The target was EthD, an ethyl tert-butyl ether degradation protein from Pseudomonadota: MHCLTVLYPPPDDPARFKDYYVKIHVPLAKQLPGLGSCAYGFPAPLGPGDAPFCVFTALFDSAEAMGQALQSEIGAKVAADVPNYSPKGAQLMHYAVEG

The starting binder was a 122-residue nanobody: QVQLQESGGGLVQAGGSLRLSCAVSGSSFVIMQVDWYRQAPGKQRELVASLGFLGNTYYADSVKGRFTITRDNAKNTVYLQMNSLKPEDTAVYYCHAIVLDPDSDDLEAEYWGQGTQVTVSS

Predicted starting complex, target first:
């Protein structure tokens, strides 16, 4: 089991980000080949320190499955769509699910 | 395998501009990050700018506001636009990429270009 995680920085216009992300970007991201479950949220911090504005997580059967999804035509479209709602970009990371 | 080829270096007067290009070629791969490094004679190689897969950027303090990293996905090319150049920007500039290969046991690999010389005269 392998997790793909995206952290978004605070946008200049949070309402516009949320509207586009939920209505346009997330439906595109759900088309990723080999995608298992996915979820997103808009965190509030628990304690001092900054939280990302938005977090997206997706599960794949393996690191290889995740890599193939990122390399796919849909993966390219997902990456190309990010500037439409997050011109500052996003941080991308992955890890093997433990525990 | 991935190959990186830099171009666009040369001699420029202080205050001038150059645009470096890094053309990425090779077999199937996903580019997770492209960086520009530079190395002046007798100095350590230093990170100048980075561009992530989803468009996040980093710039060294010495170049913020003057340098811009961008990409053209259709051409598999990353650019470094260098404005307001100073003599201290004189260095060999290297393109560096971190690539995800979903069919590789290592999953991630690093590649370096050959470098392109930038010389800024006062």
């Amino acid at each position: 089991m392998h997790c793909l995680t995206v952290l978004y920085p605070p946008p200049d216009d949070p309402a516009r980000f949320k509207d586009y992300y939920v209505k346009i970007h997330v439906p595109l991201a759900k088309q990723l080949p080999g995608l298992g479950s996915c979820a997103y949220g808009f965190p509030a911090p628990l304690g001092p320190g900054d939280a990302p504005f938005c977090v997206f997580t997706a599960l794949f059967d393996s690191a290889e499955a995740m890599g193939q999804a990122l390399q796919s035509e849909i993966g390219a479209k997902v990456a190309a769509d990010v500037p439409n709602y997050s011109p500052k970009g996003a941080q991308l990371m992955h890890y093997a699910v433990e525990g | 395998q991935v190959q990186l080829q830099e171009s666009g270096g040369g001699l420029v007067q202080a205050g001038g501009s150059l645009r470096l290009s890094c053309a990425v070629s090779g077999s199937s791969f996903v580019i997770m990050q492209v960086d520009w490094y530079r190395q002046a004679p007798g100095k350590q190689r230093e990170l100048v700018a980075s561009l992530g897969f989803l468009g996040n950027t980093y710039y060294a303090d010495s170049v913020k506001g003057r340098f811009t990293i961008t990409r053209d996905n259709a051409k598999n090319t990353v650019y470094l636009q260098m404005n307001s150049l100073k003599p201290e920007d004189t260095a060999v500039y290297y393109c560096h990429a971190i690539v995800l290969d979903p069919d590789s046991d290592d999953l991630e690999a690093e590649y370096w270009g050959q470098g392109t010389q930038v010389t800024v005269s006062s």

The site joined a helical surface of the target to a neighboring strand and loop. On the helices, binder Val30 (CDR1) lay against Leu70 and Gln71, while in CDR3 Leu100 met Gly67 and Leu70, and Leu107 met Ala63. In CDR2, Phe53 and Leu54 both touched target Ala79 and Leu92. Leu54 also reached Val6 and Ala90, sharing a backbone hydrogen bond with the latter. Binder Asn56 rested on Ala90, and binder Met32 on Leu92.

Numbering is sequential along each chain and follows no antibody scheme. All structures and effects on binding were computed by a prediction model, and none was measured at the bench.

The first mutant combined p.Leu54Ile, p.Leu100Lys, p.Pro102Leu and p.Asp103Thr in the binder, and gave a large predicted loss. It could not be placed reliably on the target, leaving no new contacts to inspect. Branching next to the backbone at position 54, or a charge near target Leu70, may have disturbed the nonpolar fit.

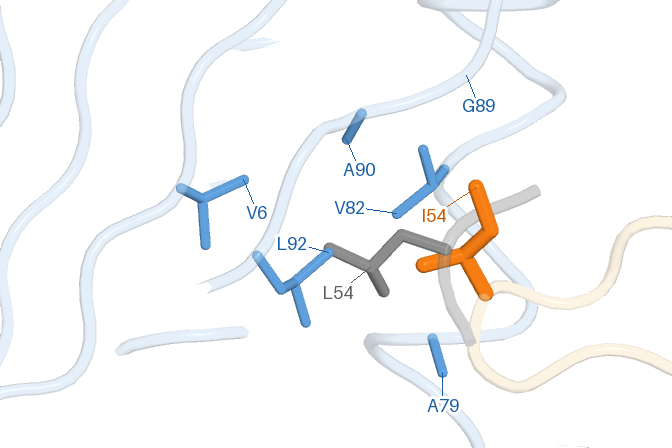
Binder p.Leu54Ile is shown with the old side chain gray, the new one orange, and target residues including Val6, Ala79, Ala90 and Leu92 blue. Only one of the repeated predictions is pictured each time, with dashes for its possible hydrogen bonds; the text counts only contacts that most of the models share.

Pairing p.Ser28Asn with p.Pro102Leu produced a predicted gain. Ser28 had only grazed target Gln71, whereas the longer Asn28 hydrogen-bonded to it, as did the backbone of binder Phe29. Leu102 settled against target Gly67, Gln68 and Gln71, on a helix that proline had scarcely reached. Either substitution could have helped, and both entered the parent sequence, the best design so far and the basis for further changes.

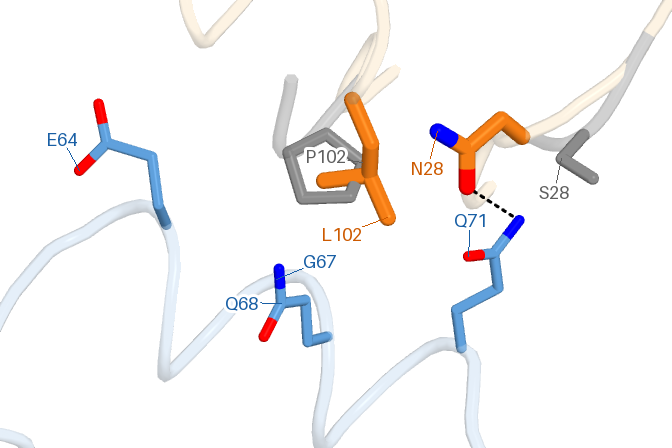
Substitutions p.Pro102Leu and p.Ser28Asn appear beside target Glu64, Gly67, Gln68 and Gln71.

In CDR3, p.Leu100Arg with p.Leu102Ile was strongly disfavored by the calculation. No dependable complex emerged. In the parent sequence Leu100 lightly brushed target Met66, Gly67, Leu70 and His94, so arginine may have been too large or polar there, or isoleucine may have spoiled the packing at position 102.

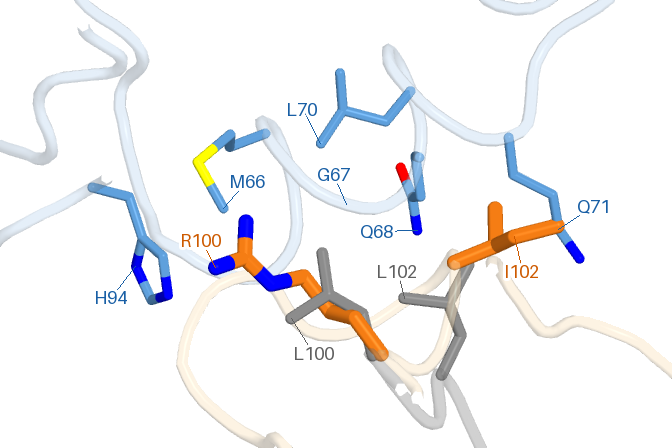
Substitutions p.Leu102Ile and p.Leu100Arg are overlaid on the parent pose near target Gly67, Leu70, Gln71 and His94.

The CDR2 pair p.Phe53Gln and p.Leu54Ile brought a large predicted loss. Both original side chains had covered target Ala79 and Leu92, and the mutant had no trustworthy placement. Glutamine plausibly suited that hydrophobic patch poorly, although its effect could not be separated from isoleucine's.

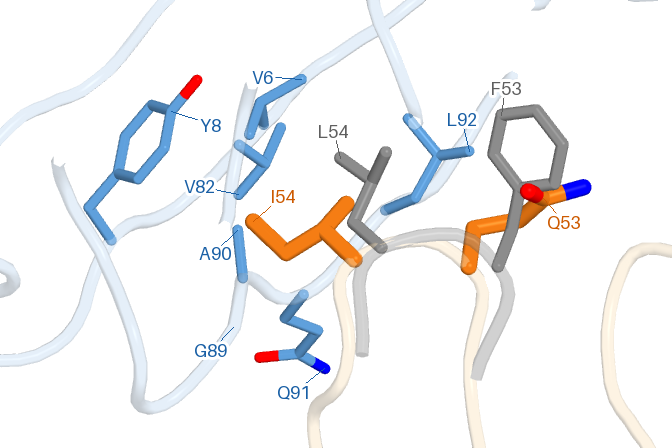
Substitutions p.Leu54Ile and p.Phe53Gln are overlaid on the parent pose near target Val6, Val82, Ala90 and Leu92.

A mutant carrying p.Phe29Asn, p.Phe53Val, p.Leu54Val and p.Asn56Tyr was heavily disfavored. Its position on the target was uncertain. The valines may have been too short to replace the packing of Phe53 and Leu54, while tyrosine added bulk where Asn56 had met target Ala90.

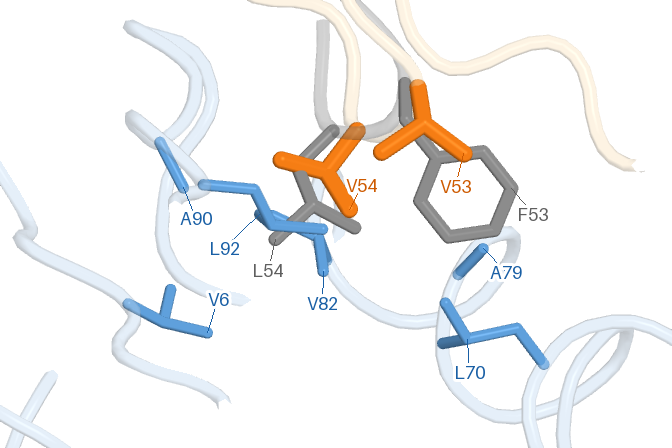
Substitutions p.Leu54Val and p.Phe53Val are drawn with target Val6, Leu70, Ala79, Ala90 and Leu92.

Together, p.Phe29Ala, p.Phe53Thr, p.Leu102Tyr and p.Leu107Gln led to a steep predicted loss. The model found no convincing arrangement. Residues facing target Leu92, Gln71 and Ala63 had all changed at once, so no single cause could be assigned.

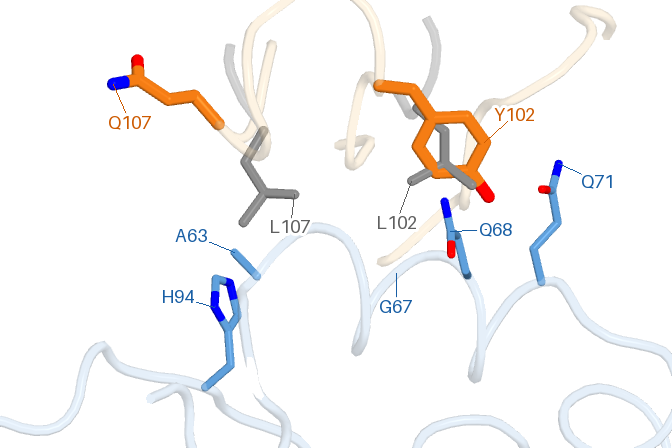
Substitutions p.Leu102Tyr and p.Leu107Gln are superimposed on the parent pose beside target Ala63, Gly67, Gln71 and His94.

With p.Asn28Trp, p.Phe29Asn, p.Leu54Val and p.Leu107Val, the calculation returned a large loss. Positions 28 and 29 gave up their hydrogen bonds to target Gln71. Val54 stayed on the hydrophobic patch and reached Val82, but lost Val6 and the backbone bond to Ala90. Binder Met32, Asn56 and Leu102 also shed contacts, which Val107's added contact with target His94 apparently could not offset.

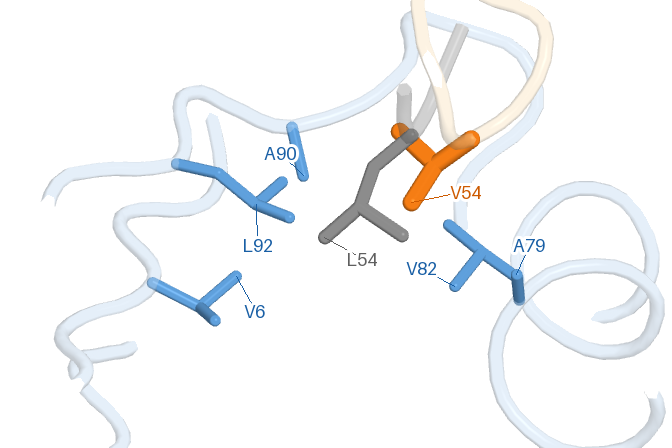
Substitution p.Leu54Val is shown among target Val6, Ala79, Val82, Ala90 and Leu92.

The set p.Val30Gln, p.Phe53Val, p.Asn56Tyr and p.Glu108His was strongly disfavored. Without a reliable complex, only the old contacts offered clues. A polar residue facing target Leu70 and a smaller one facing Ala79 and Leu92 could each have reduced hydrophobic burial.

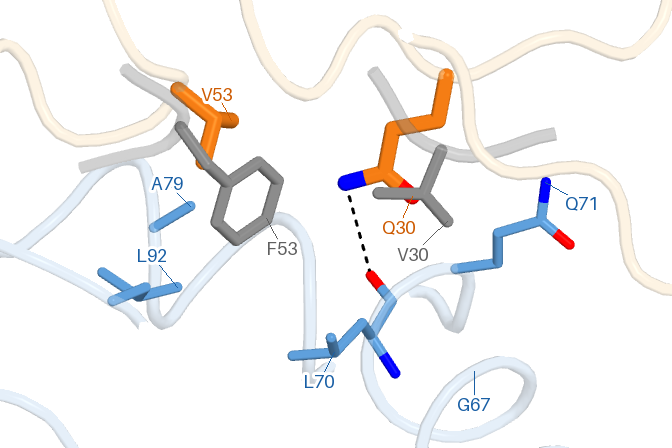
Substitutions p.Val30Gln and p.Phe53Val appear with target Leu70, Gln71, Ala79 and Leu92.

Introducing p.Phe29Trp and p.Glu108Tyr caused a large predicted loss. No credible binding geometry remained. Phe29 had bonded to target Gln71 through its backbone and Glu108 had merely skimmed His94, so the contacts did not readily explain this result.

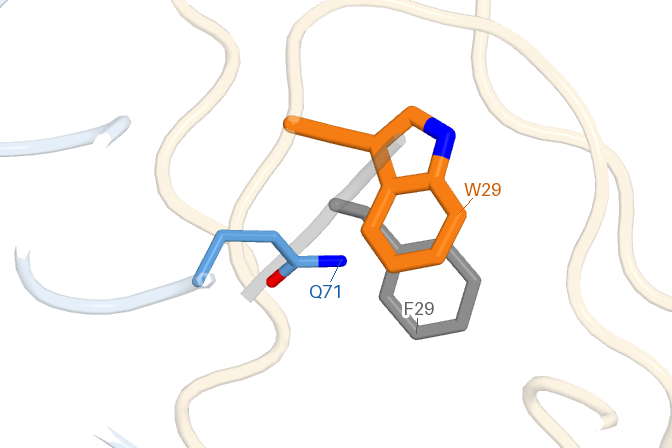
Substitution p.Phe29Trp is shown beside target Gln71.

The combination of p.Ile31Pro in CDR1 and p.Ala109Ser in CDR3 was favored by the calculation. Neither position held a steady target contact before or after. Binder Leu100 gained packing against target Gly67, while Phe29 lost its bond to Gln71, and Val30 and Met32 lost packing against Leu70. These shifts did not account for the gain, which perhaps reflected loop shape. Both substitutions joined the parent sequence.

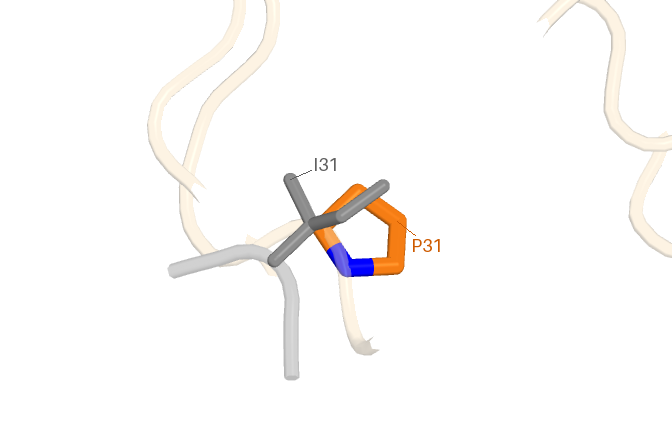
Substitution p.Ile31Pro is shown with no target residue near enough to draw.

Next came p.Met32Ile, p.Phe53Arg, p.Thr57Ile and p.Glu108Asp, which yielded a predicted gain. Arg53 kept phenylalanine's contacts with target Ala79 and Leu92 and added a hydrogen bond to the backbone of Leu70. Arginine can do both because its polar tip sits on a long nonpolar stem. Asp108 bonded to target His94, where Glu108 had made no steady contact.

Ile32 only grazed Leu92, and position 57 stayed off the interface. Elsewhere, binder Asn28 bonded to Gln71, Val30 regained Leu70, and Leu100 eased away from Gly67. The new hydrogen bonds probably helped, though no substitution was tested alone. All four were carried forward.

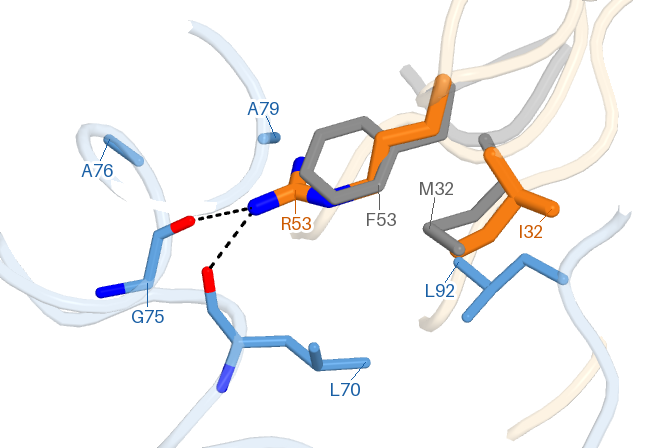
Substitutions p.Phe53Arg and p.Met32Ile are drawn with target Leu70, Gly75, Ala76, Ala79 and Leu92.

On this parent sequence, p.Phe29Val with p.Asn56Thr gave a predicted loss. Position 29 remained marginal, and Thr56 replaced packing against target Ala90 with a hydrogen bond to its backbone. However, binder Asn28 lost its bond to Gln71, which may have outweighed the new one.

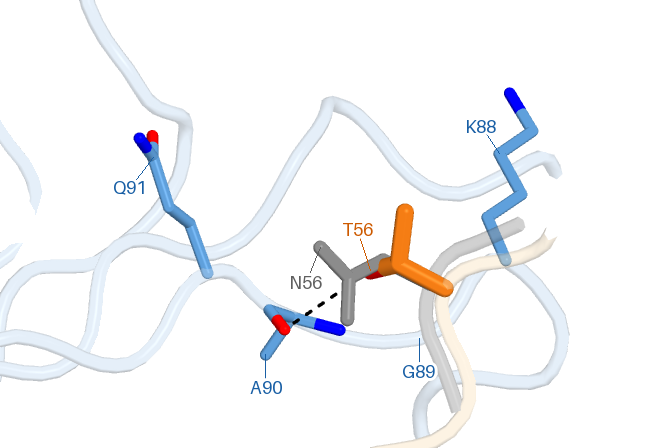
Substitution p.Asn56Thr appears beside target Lys88, Gly89, Ala90 and Gln91.

The mutant with p.Ile32Thr and p.Leu54Met was disfavored. Met54 preserved leucine's contacts and added target Val82, and binder Leu100 gained Met66 and His94. Yet Thr32 no longer brushed Leu92, and the bond from Asn28 to Gln71 disappeared, suggesting that extra packing did not make up for these losses.

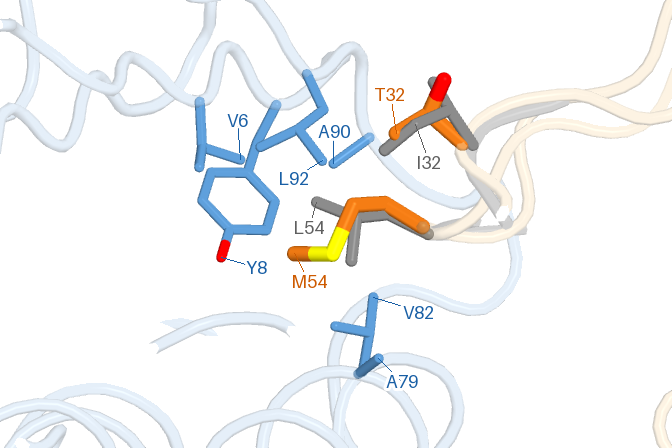
Substitutions p.Leu54Met and p.Ile32Thr are shown with target Val6, Ala79, Val82, Ala90 and Leu92.

For p.Asn56Ile plus p.Leu100Met, the predicted loss was large. Ile56 touched target Gly89 as well as Ala90, and Met100 pressed against Met66, which leucine had only skimmed. The contacts offered no clear reason for the decline.

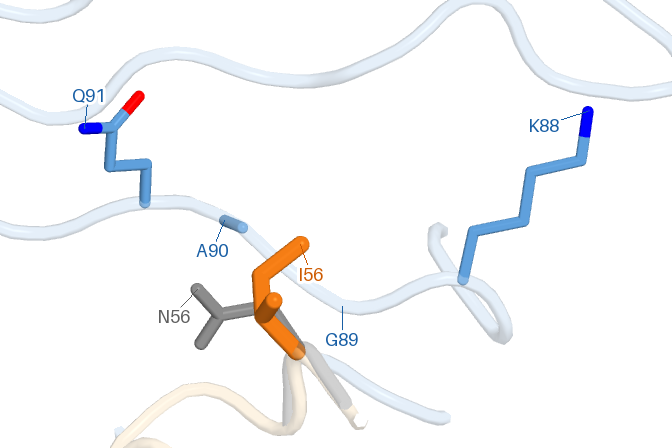
Substitution p.Asn56Ile is drawn next to target Lys88, Gly89, Ala90 and Gln91.

Combining p.Val30Thr, p.Arg53Ser, p.Gly55Arg and p.Leu102Gly was sharply disfavored by the calculation. The binder could not be positioned with confidence. Serine was probably too short to span target Leu70, Ala79 and Leu92, and glycine at position 102 left no side chain to cover Gly67 and Gln71.

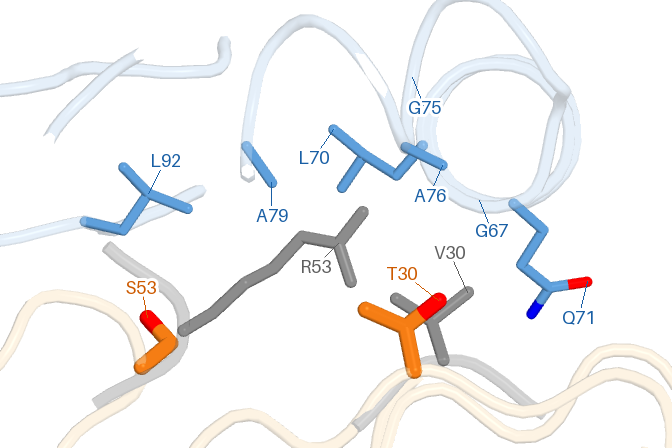
Substitutions p.Arg53Ser and p.Val30Thr appear with target Leu70, Gln71, Ala79 and Leu92.

A mutant bearing p.Val30Asn, p.Asn56Ile, p.Leu102Thr and p.Leu107Tyr showed a large predicted loss. Ile56 spread onto target Gly89 and Gln91, and Tyr107 onto His2 and His94. Meanwhile, Asn30 lost valine's packing against Leu70 and Gln71, Thr102 shifted to Ala63 and Glu64, and Asn28 lost its hydrogen bond. The loosening around Gln71 may have cost more than the added contacts supplied.

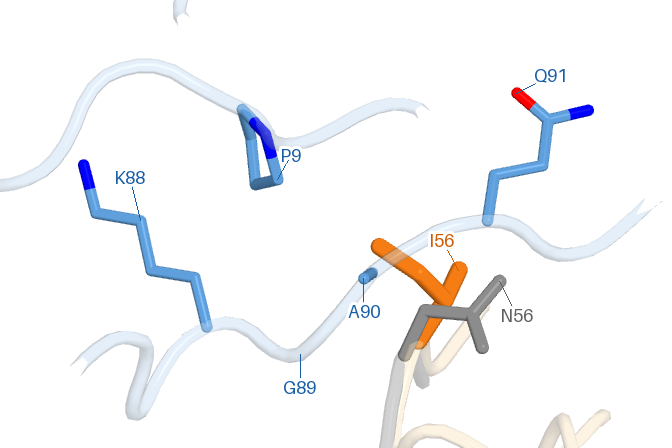
Substitution p.Asn56Ile is shown near target Pro9, Gly89, Ala90 and Gln91.

The best design overall carried p.Ser28Asn, p.Ile31Pro, p.Met32Ile, p.Phe53Arg, p.Thr57Ile, p.Pro102Leu, p.Glu108Asp and p.Ala109Ser. It was strongly favored over the starting nanobody, and its interface was predicted with confidence.

Its sequence was: QVQLQESGGGLVQAGGSLRLSCAVSGSNFVPIQVDWYRQAPGKQRELVASLGRLGNIYYADSVKGRFTITRDNAKNTVYLQMNSLKPEDTAVYYCHAIVLDLDSDDLDSEYWGQGTQVTVSS

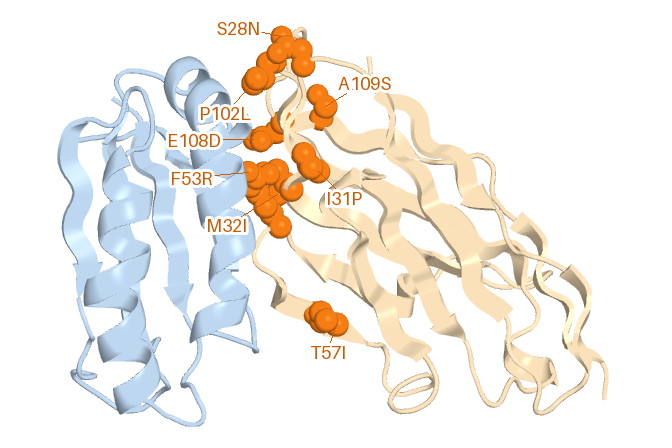
The whole final complex is shown with the target pale blue, the binder pale orange, and side chains that differ from the start as orange spheres.

Against EthD, the predictions favored nonpolar packing bordered by hydrogen bonds. In CDR2, that meant leucine at 54 against target Val6, Ala79, Ala90 and Leu92, with its backbone bonded to Ala90, and asparagine at 56. Position 53 was best served by a large side chain covering Ala79 and Leu92, with arginine also reaching the Leu70 backbone. Along the target's helical surface, the favored residues were aliphatic: Val30 on Leu70 and Gln71, Leu102 on Gly67 and Gln71, and Leu107 on Ala63. Short polar side chains, Asn28 and Asp108, supplied bonds to target Gln71 and His94.

The predictions disfavored mutants with smaller residues at 53, β-branched residues at 54, bulky hydrophobic residues at 56, positive charge at 100 or polar residues at 30, as well as those that lost the Asn28 bond. Because every mutant carried more than one substitution, these preferences remain inferences from combinations.